# Nanobody recognition of a fimbrial periplasmic chaperone

A single tryptophan, set in a strand among prolines, aliphatic side chains and arginines, distinguished the site studied here on the fimbria/pilus periplasmic chaperone of Enterobacterales. The binder was a 126-residue nanobody, numbered sequentially rather than by an antibody scheme. All structures and binding outcomes were computed predictions, not measurements.

Target sequence: MKKTSIYTFFVLTLLNSEYSSAAIALDRTRAIYEEGTKAISLKISNESNQLPYLAQAWIEDENFNKVTKPLLITPPIQRIEPGSKSMIRISSLPEVKDLPQDRETLFYFNLREIPPRSDKPNIMQIALQTRIKLFYRPSSIMTDSGKPWQNKLILTKEKNGYTVENPTGYYITIPDIQSYN

Starting nanobody: QVQLQESGGGLVQAGGSLRLSCAASGGSISNYALAWFRQAPGKAREFAAGILLDDFRIDYEDSVKGRFTISRDNAKNTMYLQMNSLKPEDTAVYYCAAEPYNEVDPDNFFGNMDYWGKGTQVTVSS

The two are predicted to dock like this:
């Protein structure tokens, strides 16, 4: 009696986790516009090998309201071919003189990708948006490169924690706060 | 600031065709999102067709899709609406509208248009 061993080859088909990644990528996670600079250029690229995308860019104030002054985006929308690179320029308008001159002013730079229309019926397309902080830095508060200014923070112990005072004119990113006893 | 003037409206029998034109002055349409809206008698003005950049993104209201074709000619500073297979329910005043790309609502490209033409009447007889 011959036993026929059937090796069931289980191809374990892993469920693909479709992690959404932006087709239009931005070269930085924050931007600084220093007074006196004619423009800054932000590099963007289409990471899709197959599809062109539009890149739409705009600036918001600190309250997330879209603004067109005192910083200007050029171009506000553009087509980027598969695998191609481009740039977005940010320039100042005369109204930057109306901003505080003793501190940075916070804006947000936004970049949204717009996919082409699908020729397949009943397909939902996902368009990602990148939002980064954009600081306007007046010339009156510029410091020498490499000087530490973060150690100027003033911590005041409170009943329910700490109050952090920033006497500098710069925005400071505070990572996770941990208590070391 | 851009000024818009529609032309090409008129009376046509059902199943017929018309081509509307929207001539712009005082600015280049290459810097603008462009759209056609229409207002039937006694109804609110509604979006019909919109275009971002020449042929990359074109949107149509469902009731006109496949029958209407929006286009733009940046060299002539003119937008067009080719209307085919017209129906009596297409009877309306047709308006062209424009919004500079730097003022466009990123969540609704055609939902807040600042510049409007005076309109052109299209009447489709049954």

In the starting model, L53 of the binder's CDR2 loop rested on target L54, I77 and Q78, while binder F56 covered target P52, Y53, L54, R79, P115 and P116. In CDR3, P106 lay against the target's tryptophan, W58, and binder D107 formed a salt bridge with target R112. Each candidate was made from, and compared with, the best design so far, termed the template.

## CDR3 beside target W58 and R112

The change P106→W was predicted to reduce binding. Besides meeting target W58, the proline had made a backbone hydrogen bond to target R112, whereas the tryptophan candidate could not be placed reliably on the target. In this sequence, the loop may have depended on proline's compact, rigid ring. The change was not kept.

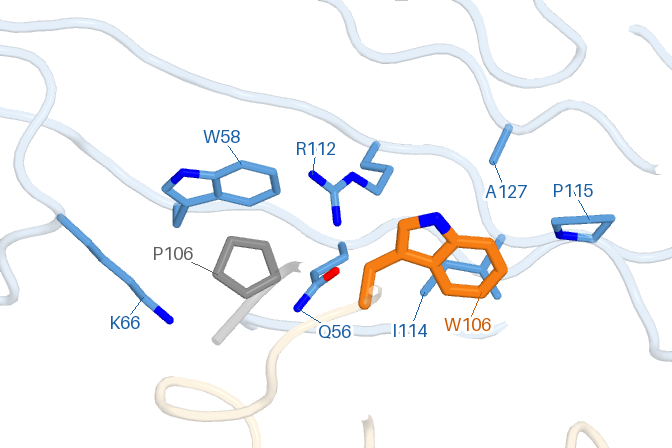
Binder P106→W near target W58, R112 and I114, with the old side chain in gray, the new one in orange and target residues in blue. Each close-up shows one of several predicted models, with close polar atoms joined by dashes; the text follows the consensus of the predictions, so the two can differ.

The D105→E candidate was a stronger predicted binder than the template and replaced it. The aspartate had made no steady contact, and the longer glutamate only grazed target Q56. Elsewhere, binder I58 lost its backbone hydrogen bond to target R117. These contacts did not explain the gain.

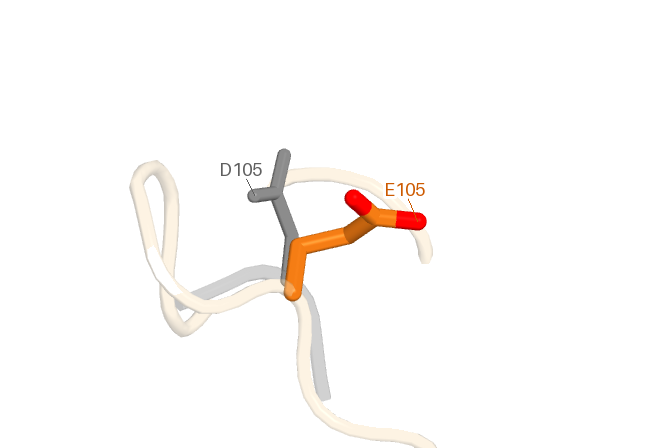
Binder D105→E, with no target residue close enough to be drawn.

Binding was modelled for E103→H/E105→A/P106→Y/D107→E, which hurt it severely. In the template, E103 had brushed target K66 and T68, and E105 target Q56, while P106 and D107 engaged target W58 and R112. No dependable arrangement emerged for the candidate. Removing acids near basic target residues and replacing the proline were both plausible causes, but their effects could not be separated.

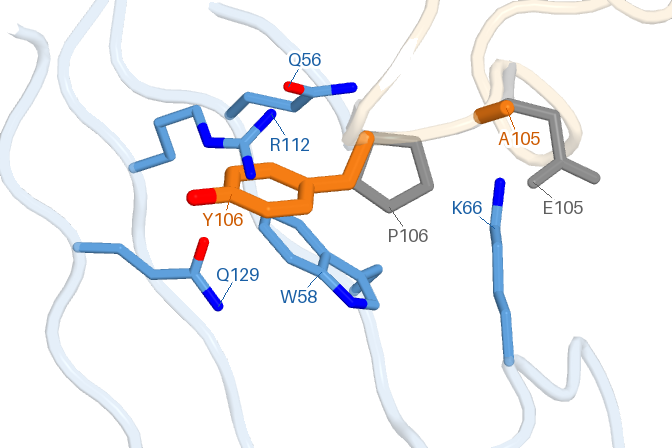
Binder P106→Y and E105→A, laid onto the template's pose beside target Q56, W58, K66 and R112.

## The CDR2 and CDR3 contact surfaces

The prediction for F56→I/Y101→W/N102→L/P106→W was a large gain in affinity, and this candidate became the template. Binder I56 kept the phenylalanine's contacts with target P52, L54, R79 and P116, gave up Y53 and P115, and added a backbone-to-backbone hydrogen bond with target R117. Binder W101 extended the tyrosine's packing on target I77 to P76 and made a backbone hydrogen bond to target Q56. Binder L102 retained the backbone bond to target K66, but its packing moved from target P76 to W58 and K66.

Binder W106, unlike the proline, lay away from target W58, across R112, P115, Q125, I126 and A127. Binder L52 gained contact with target L54 and I114, and binder D54 paired with target R79. The bond from binder V104 to target K66 disappeared, as did the salt bridge from binder D107. Since P106→W alone had been unfavorable, its effect appeared to depend on context, perhaps on leucine taking over the nonpolar surface of target W58. No single change could be credited from this comparison.

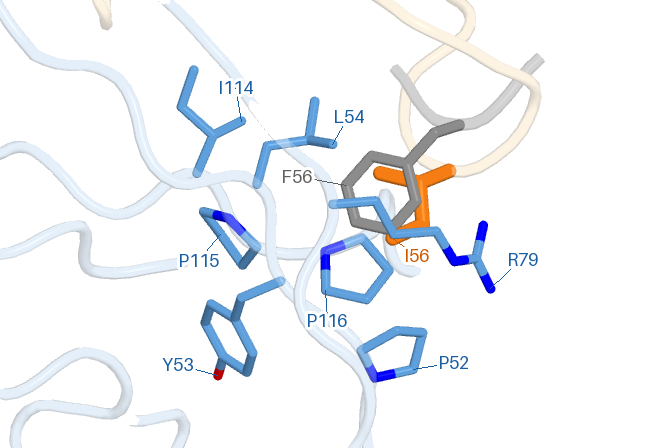
Binder F56→I among target P52, Y53, L54, R79, P115 and P116.

Bearing I56→G, the binder was expected to bind far less strongly. Isoleucine had packed against target P52, L54, R79 and P116 and bonded to the R117 backbone, but the glycine candidate found no convincing position. Glycine can form the same backbone bond, so the loss probably reflected missing side-chain packing or added flexibility.

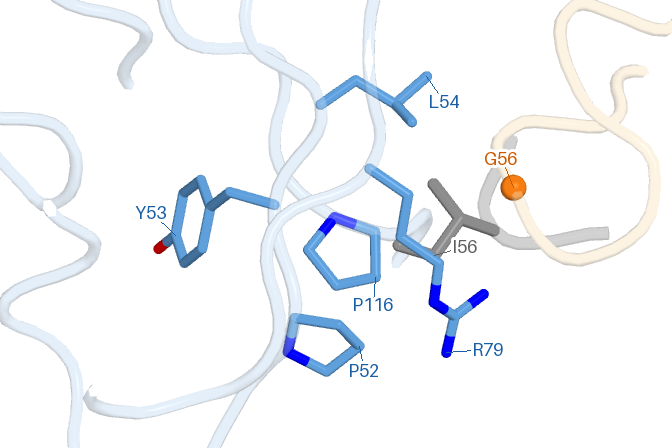
Binder I56→G, laid onto the template's pose beside target P52, L54, R79 and P116.

The calculation placed W106→T far below the template. The indole had spanned target R112, P115, Q125, I126 and A127, and with threonine the complex was no longer well defined. A short, polar side chain presumably could not cover the broad surface that this arrangement of the loop offered to tryptophan.

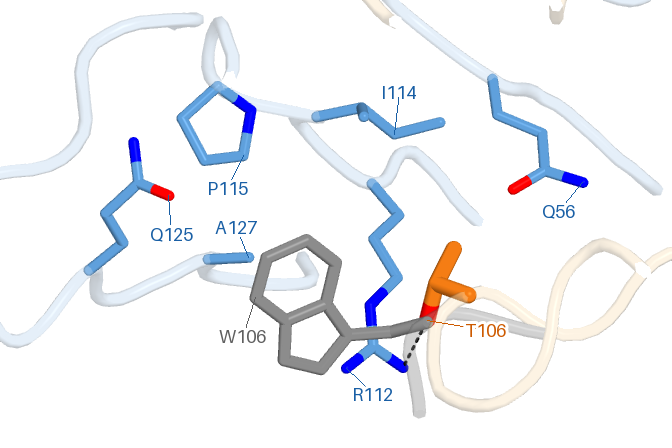
Binder W106→T near target R112, I114, P115, Q125 and A127.

The combination I56→F/W101→Y/V104→I/W106→P was predicted to reduce binding greatly. It restored much of the starting interface. Binder F56 regained target Y53 and P115 but lacked the bond to R117, binder Y101 lay on target P76 and I77 without bonding to Q56, and binder P106 returned to target W58 and R112. At binder position 104, backbone bonds to target Q56 and R112 gave way to one with K66.

Binder D107 recovered its salt bridge and binder L102 reached target P76, but binder L52, L53 and D54 lost target I114, I77 and R79, respectively. L102, which remained, was evidently insufficient to hold the newer arrangement in this background.

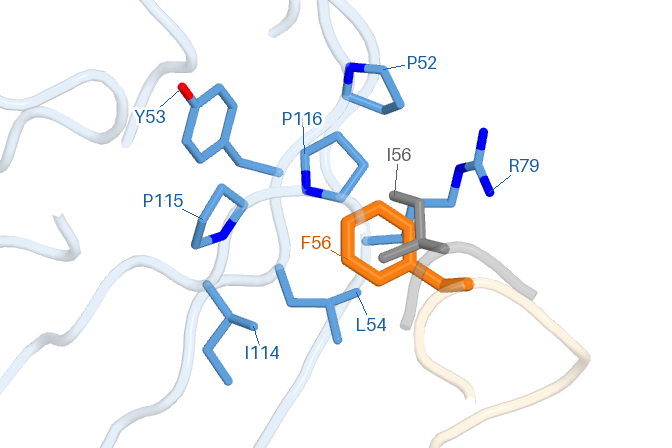
Binder I56→F among target P52, Y53, L54, R79, P115 and P116.

## CDR3 near target K66 and I114, and the base of the loop

The E105→P candidate was a much weaker predicted binder than the template. In the rearranged loop, the glutamate had formed salt bridges with target K66 and R112, whereas the proline candidate yielded no trustworthy complex. Proline removed the charge, but it also restricts backbone angles and lacks an amide hydrogen, so it may have distorted the loop immediately before binder W106.

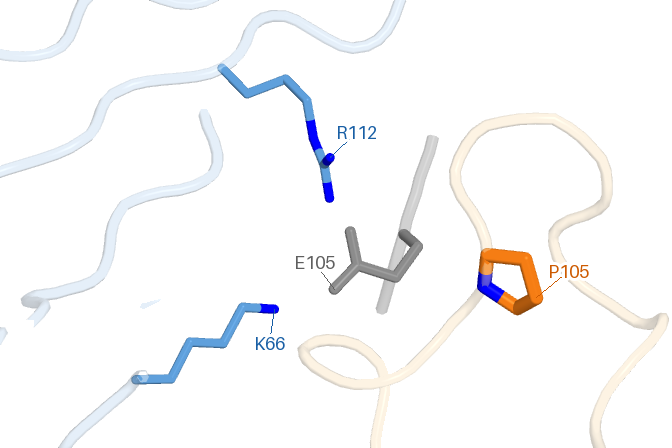
Binder E105→P beside target K66 and R112.

Binding was computed for L102→Y, which neither helped nor hurt appreciably, and leucine stayed in the template. Tyrosine preserved the packing and backbone hydrogen bond with target K66 while exchanging target W58 for T68. The position seemed able to accommodate either bulky side chain, and its contact with target W58 appeared replaceable.

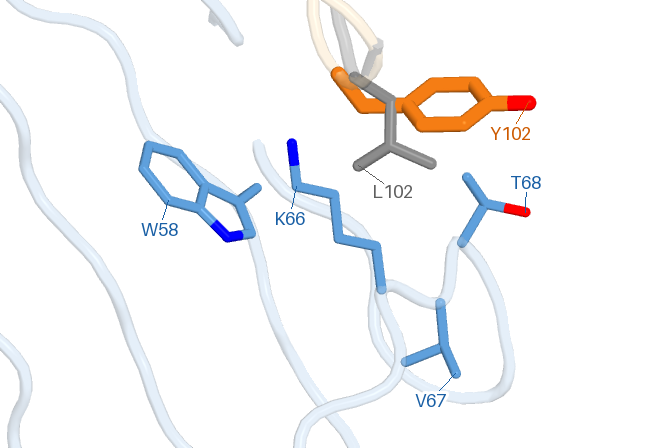
Binder L102→Y near target W58, K66, V67 and T68.

For F109→L, the model indicated a probable gain in affinity, and the change was carried forward. Phenylalanine had touched target I114. Leucine made no steady target contact, and binder W106 now packed against that isoleucine instead, suggesting that the smaller residue left room for the indole. The gain came despite the loss of binder V104's backbone bond to target R112 and of binder E105's salt bridges. Those bridges therefore looked dispensable, which favored a backbone explanation for the earlier E105→P result.

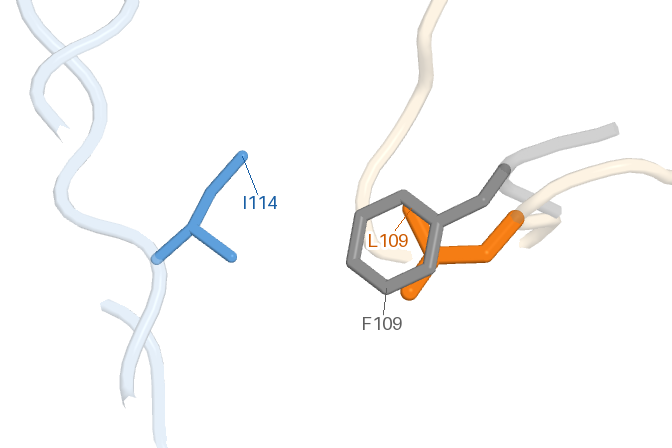
Binder F109→L beside target I114.

With M113→A, the binder was predicted to hold the target far less strongly. Neither methionine nor alanine made steady contact with the target, so the contacts offered no explanation. Methionine may have supported CDR3 from within the nanobody, a role that alanine would be too small to fill.

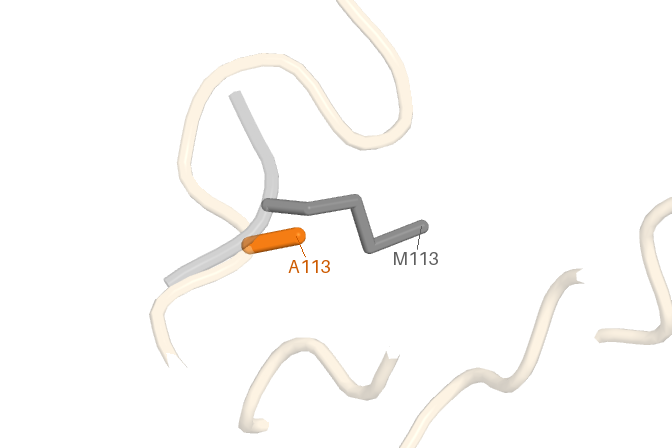
Binder M113→A, with no target residue near enough to be drawn.

## CDR2 at target R79 and R117, and the adjoining CDR3

Modelling placed I56→F, now made alone, far below the template. Phenylalanine kept the isoleucine's packing partners and added target Y53 and P115, but lost the backbone bond to target R117. Binder L53 and D54 also lost their contacts with target R79, and binder R57 left target I114. The larger ring thus touched more of the target while apparently displacing its neighbors. Together with the glycine result, this suggested that the position suited a nonpolar side chain of intermediate size.

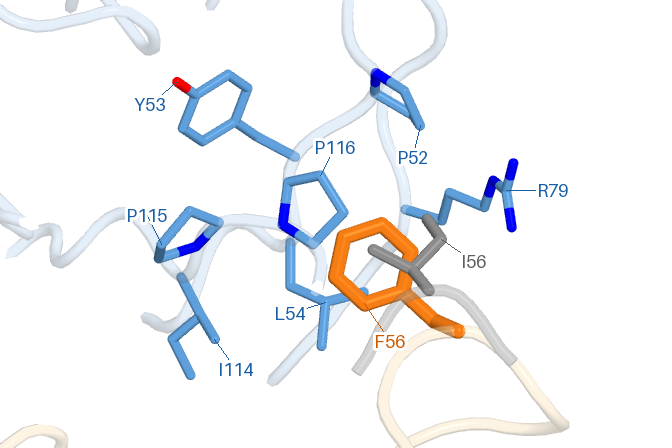
Binder I56→F beside target P52, Y53, L54, R79, I114 and P115.

The set I56→F/R57→S/W101→F/V104→I was predicted to reduce binding sharply, and no reliable bound structure was obtained. In the template, R57 had lain against target I114 and R117, despite the latter's like charge, and had hydrogen-bonded to target Q125 and the P115 backbone. Serine was unlikely to reach as far. Binder W101 and V104 had both made backbone bonds to target Q56. Because I56→F was already very damaging alone, the cost of the other changes remained unknown.

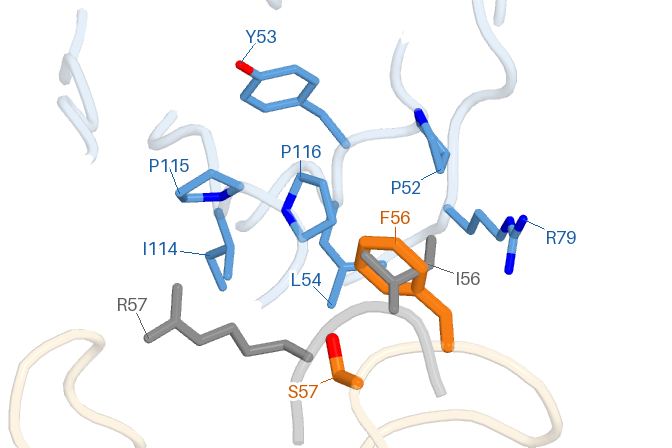
Binder I56→F and R57→S near target P52, L54, R79, I114 and P115.

The I56→F/W101→Y/L102→N/E103→K candidate was also a far weaker predicted binder, with no settled position on the target. It altered the binder residues that had met target P76, I77, W58 and K66, and put a lysine where binder E103 had lightly touched target K66. Reduced nonpolar packing and charge repulsion may have contributed, although phenylalanine at position 56 again confounded the comparison.

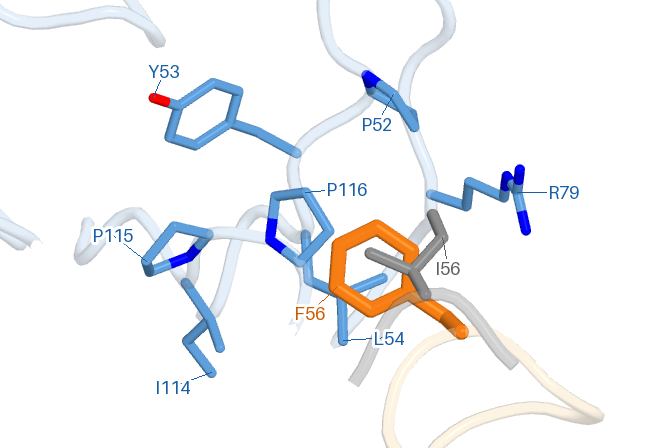
Binder I56→F with target P52, Y53, L54, R79 and P116.

Binding was modelled for L52→V/D54→A/D55→N/D59→N, which weakened it greatly and left the binder's placement uncertain. Binder L52 had rested on target L54 and I114, binder D54 and D55 had paired with target R79, and binder D59 with target R117. Asparagine resembles aspartate in shape but, like alanine, cannot form a salt bridge. Lost charge complementarity was a likely cause, though the shorter side chain at position 52 could not be excluded.

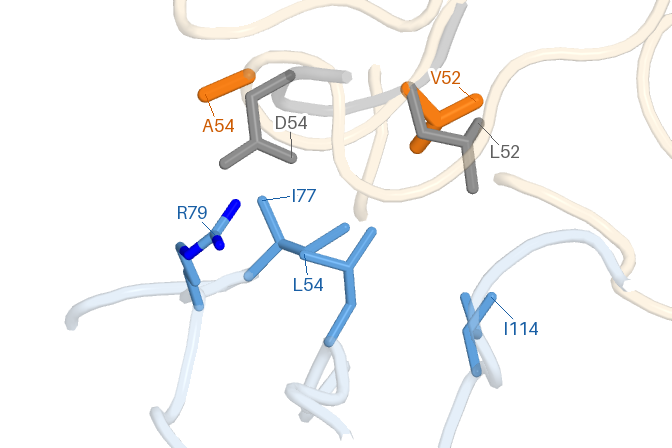
Binder L52→V and D54→A, laid onto the template's pose beside target L54, I77, R79 and I114.

The computed outcome for D54→K/D55→E/R57→Y/I58→Q was a large loss in affinity, again without a credible complex. Lysine reversed a charge facing target R79, while glutamate lengthened the neighboring acid. Tyrosine replaced the arginine that had bonded to target P115 and Q125, whereas binder I58 had only skimmed target R117. Repulsion from target R79 was a reasonable inference, but no change was isolated.

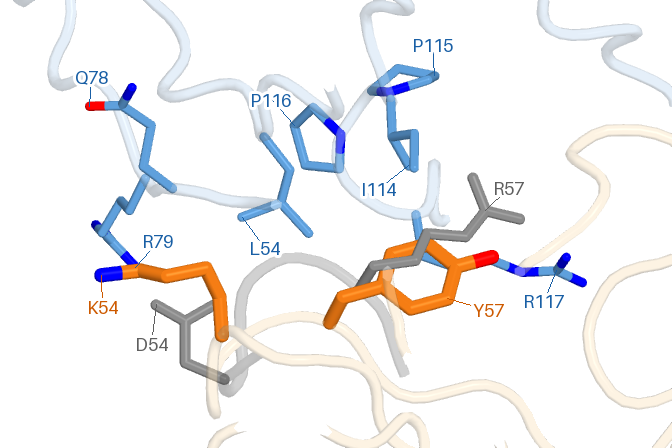
Binder R57→Y and D54→K, laid onto the template's pose near target R79, I114, P115 and R117.

## The interface as a whole

The best design carried F56→I/Y101→W/N102→L/D105→E/P106→W/F109→L. It was predicted to bind far better than the starting nanobody, and its interface was modelled with confidence.

Final nanobody: QVQLQESGGGLVQAGGSLRLSCAASGGSISNYALAWFRQAPGKAREFAAGILLDDIRIDYEDSVKGRFTISRDNAKNTMYLQMNSLKPEDTAVYYCAAEPWLEVEWDNLFGNMDYWGKGTQVTVSS

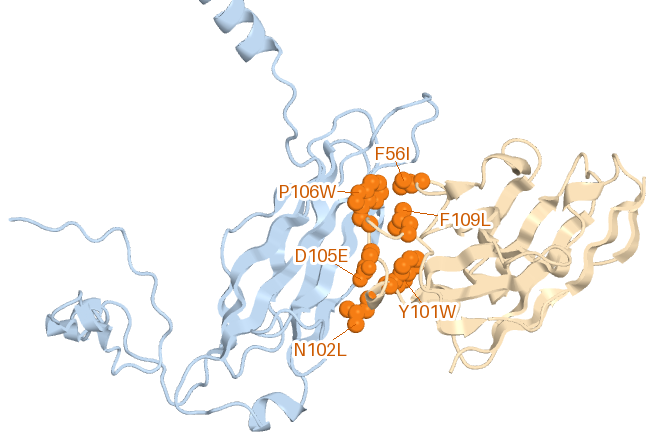
The final complex, with the target in pale blue, the binder in pale orange and side chains that differ from the start as orange spheres.

In CDR2, the predictions favored a medium-sized aliphatic residue at position 56, fitted against target P52, L54, R79 and P116 with its backbone bonded to R117. Binder leucines 52 and 53 supplied further packing, aspartates 54, 55 and 59 met the target's arginines, and binder R57 reached target P115 and Q125. Support for these neighbors came only from modelled contacts and grouped changes.

In CDR3, they favored a broad aromatic at 106, lying over target R112, I114, P115, Q125 and A127, though only in the context of the accompanying changes. The preferred loop also had tryptophan at 101 against target P76 and I77, leucine or tyrosine at 102 beside target K66, glutamate at 105 and leucine at 109. The predictions argued against glycine or phenylalanine at 56, proline at 105, threonine at 106 and probably the removal of CDR2's acids. They also favored keeping binder M113, even though it made no steady contact with the target.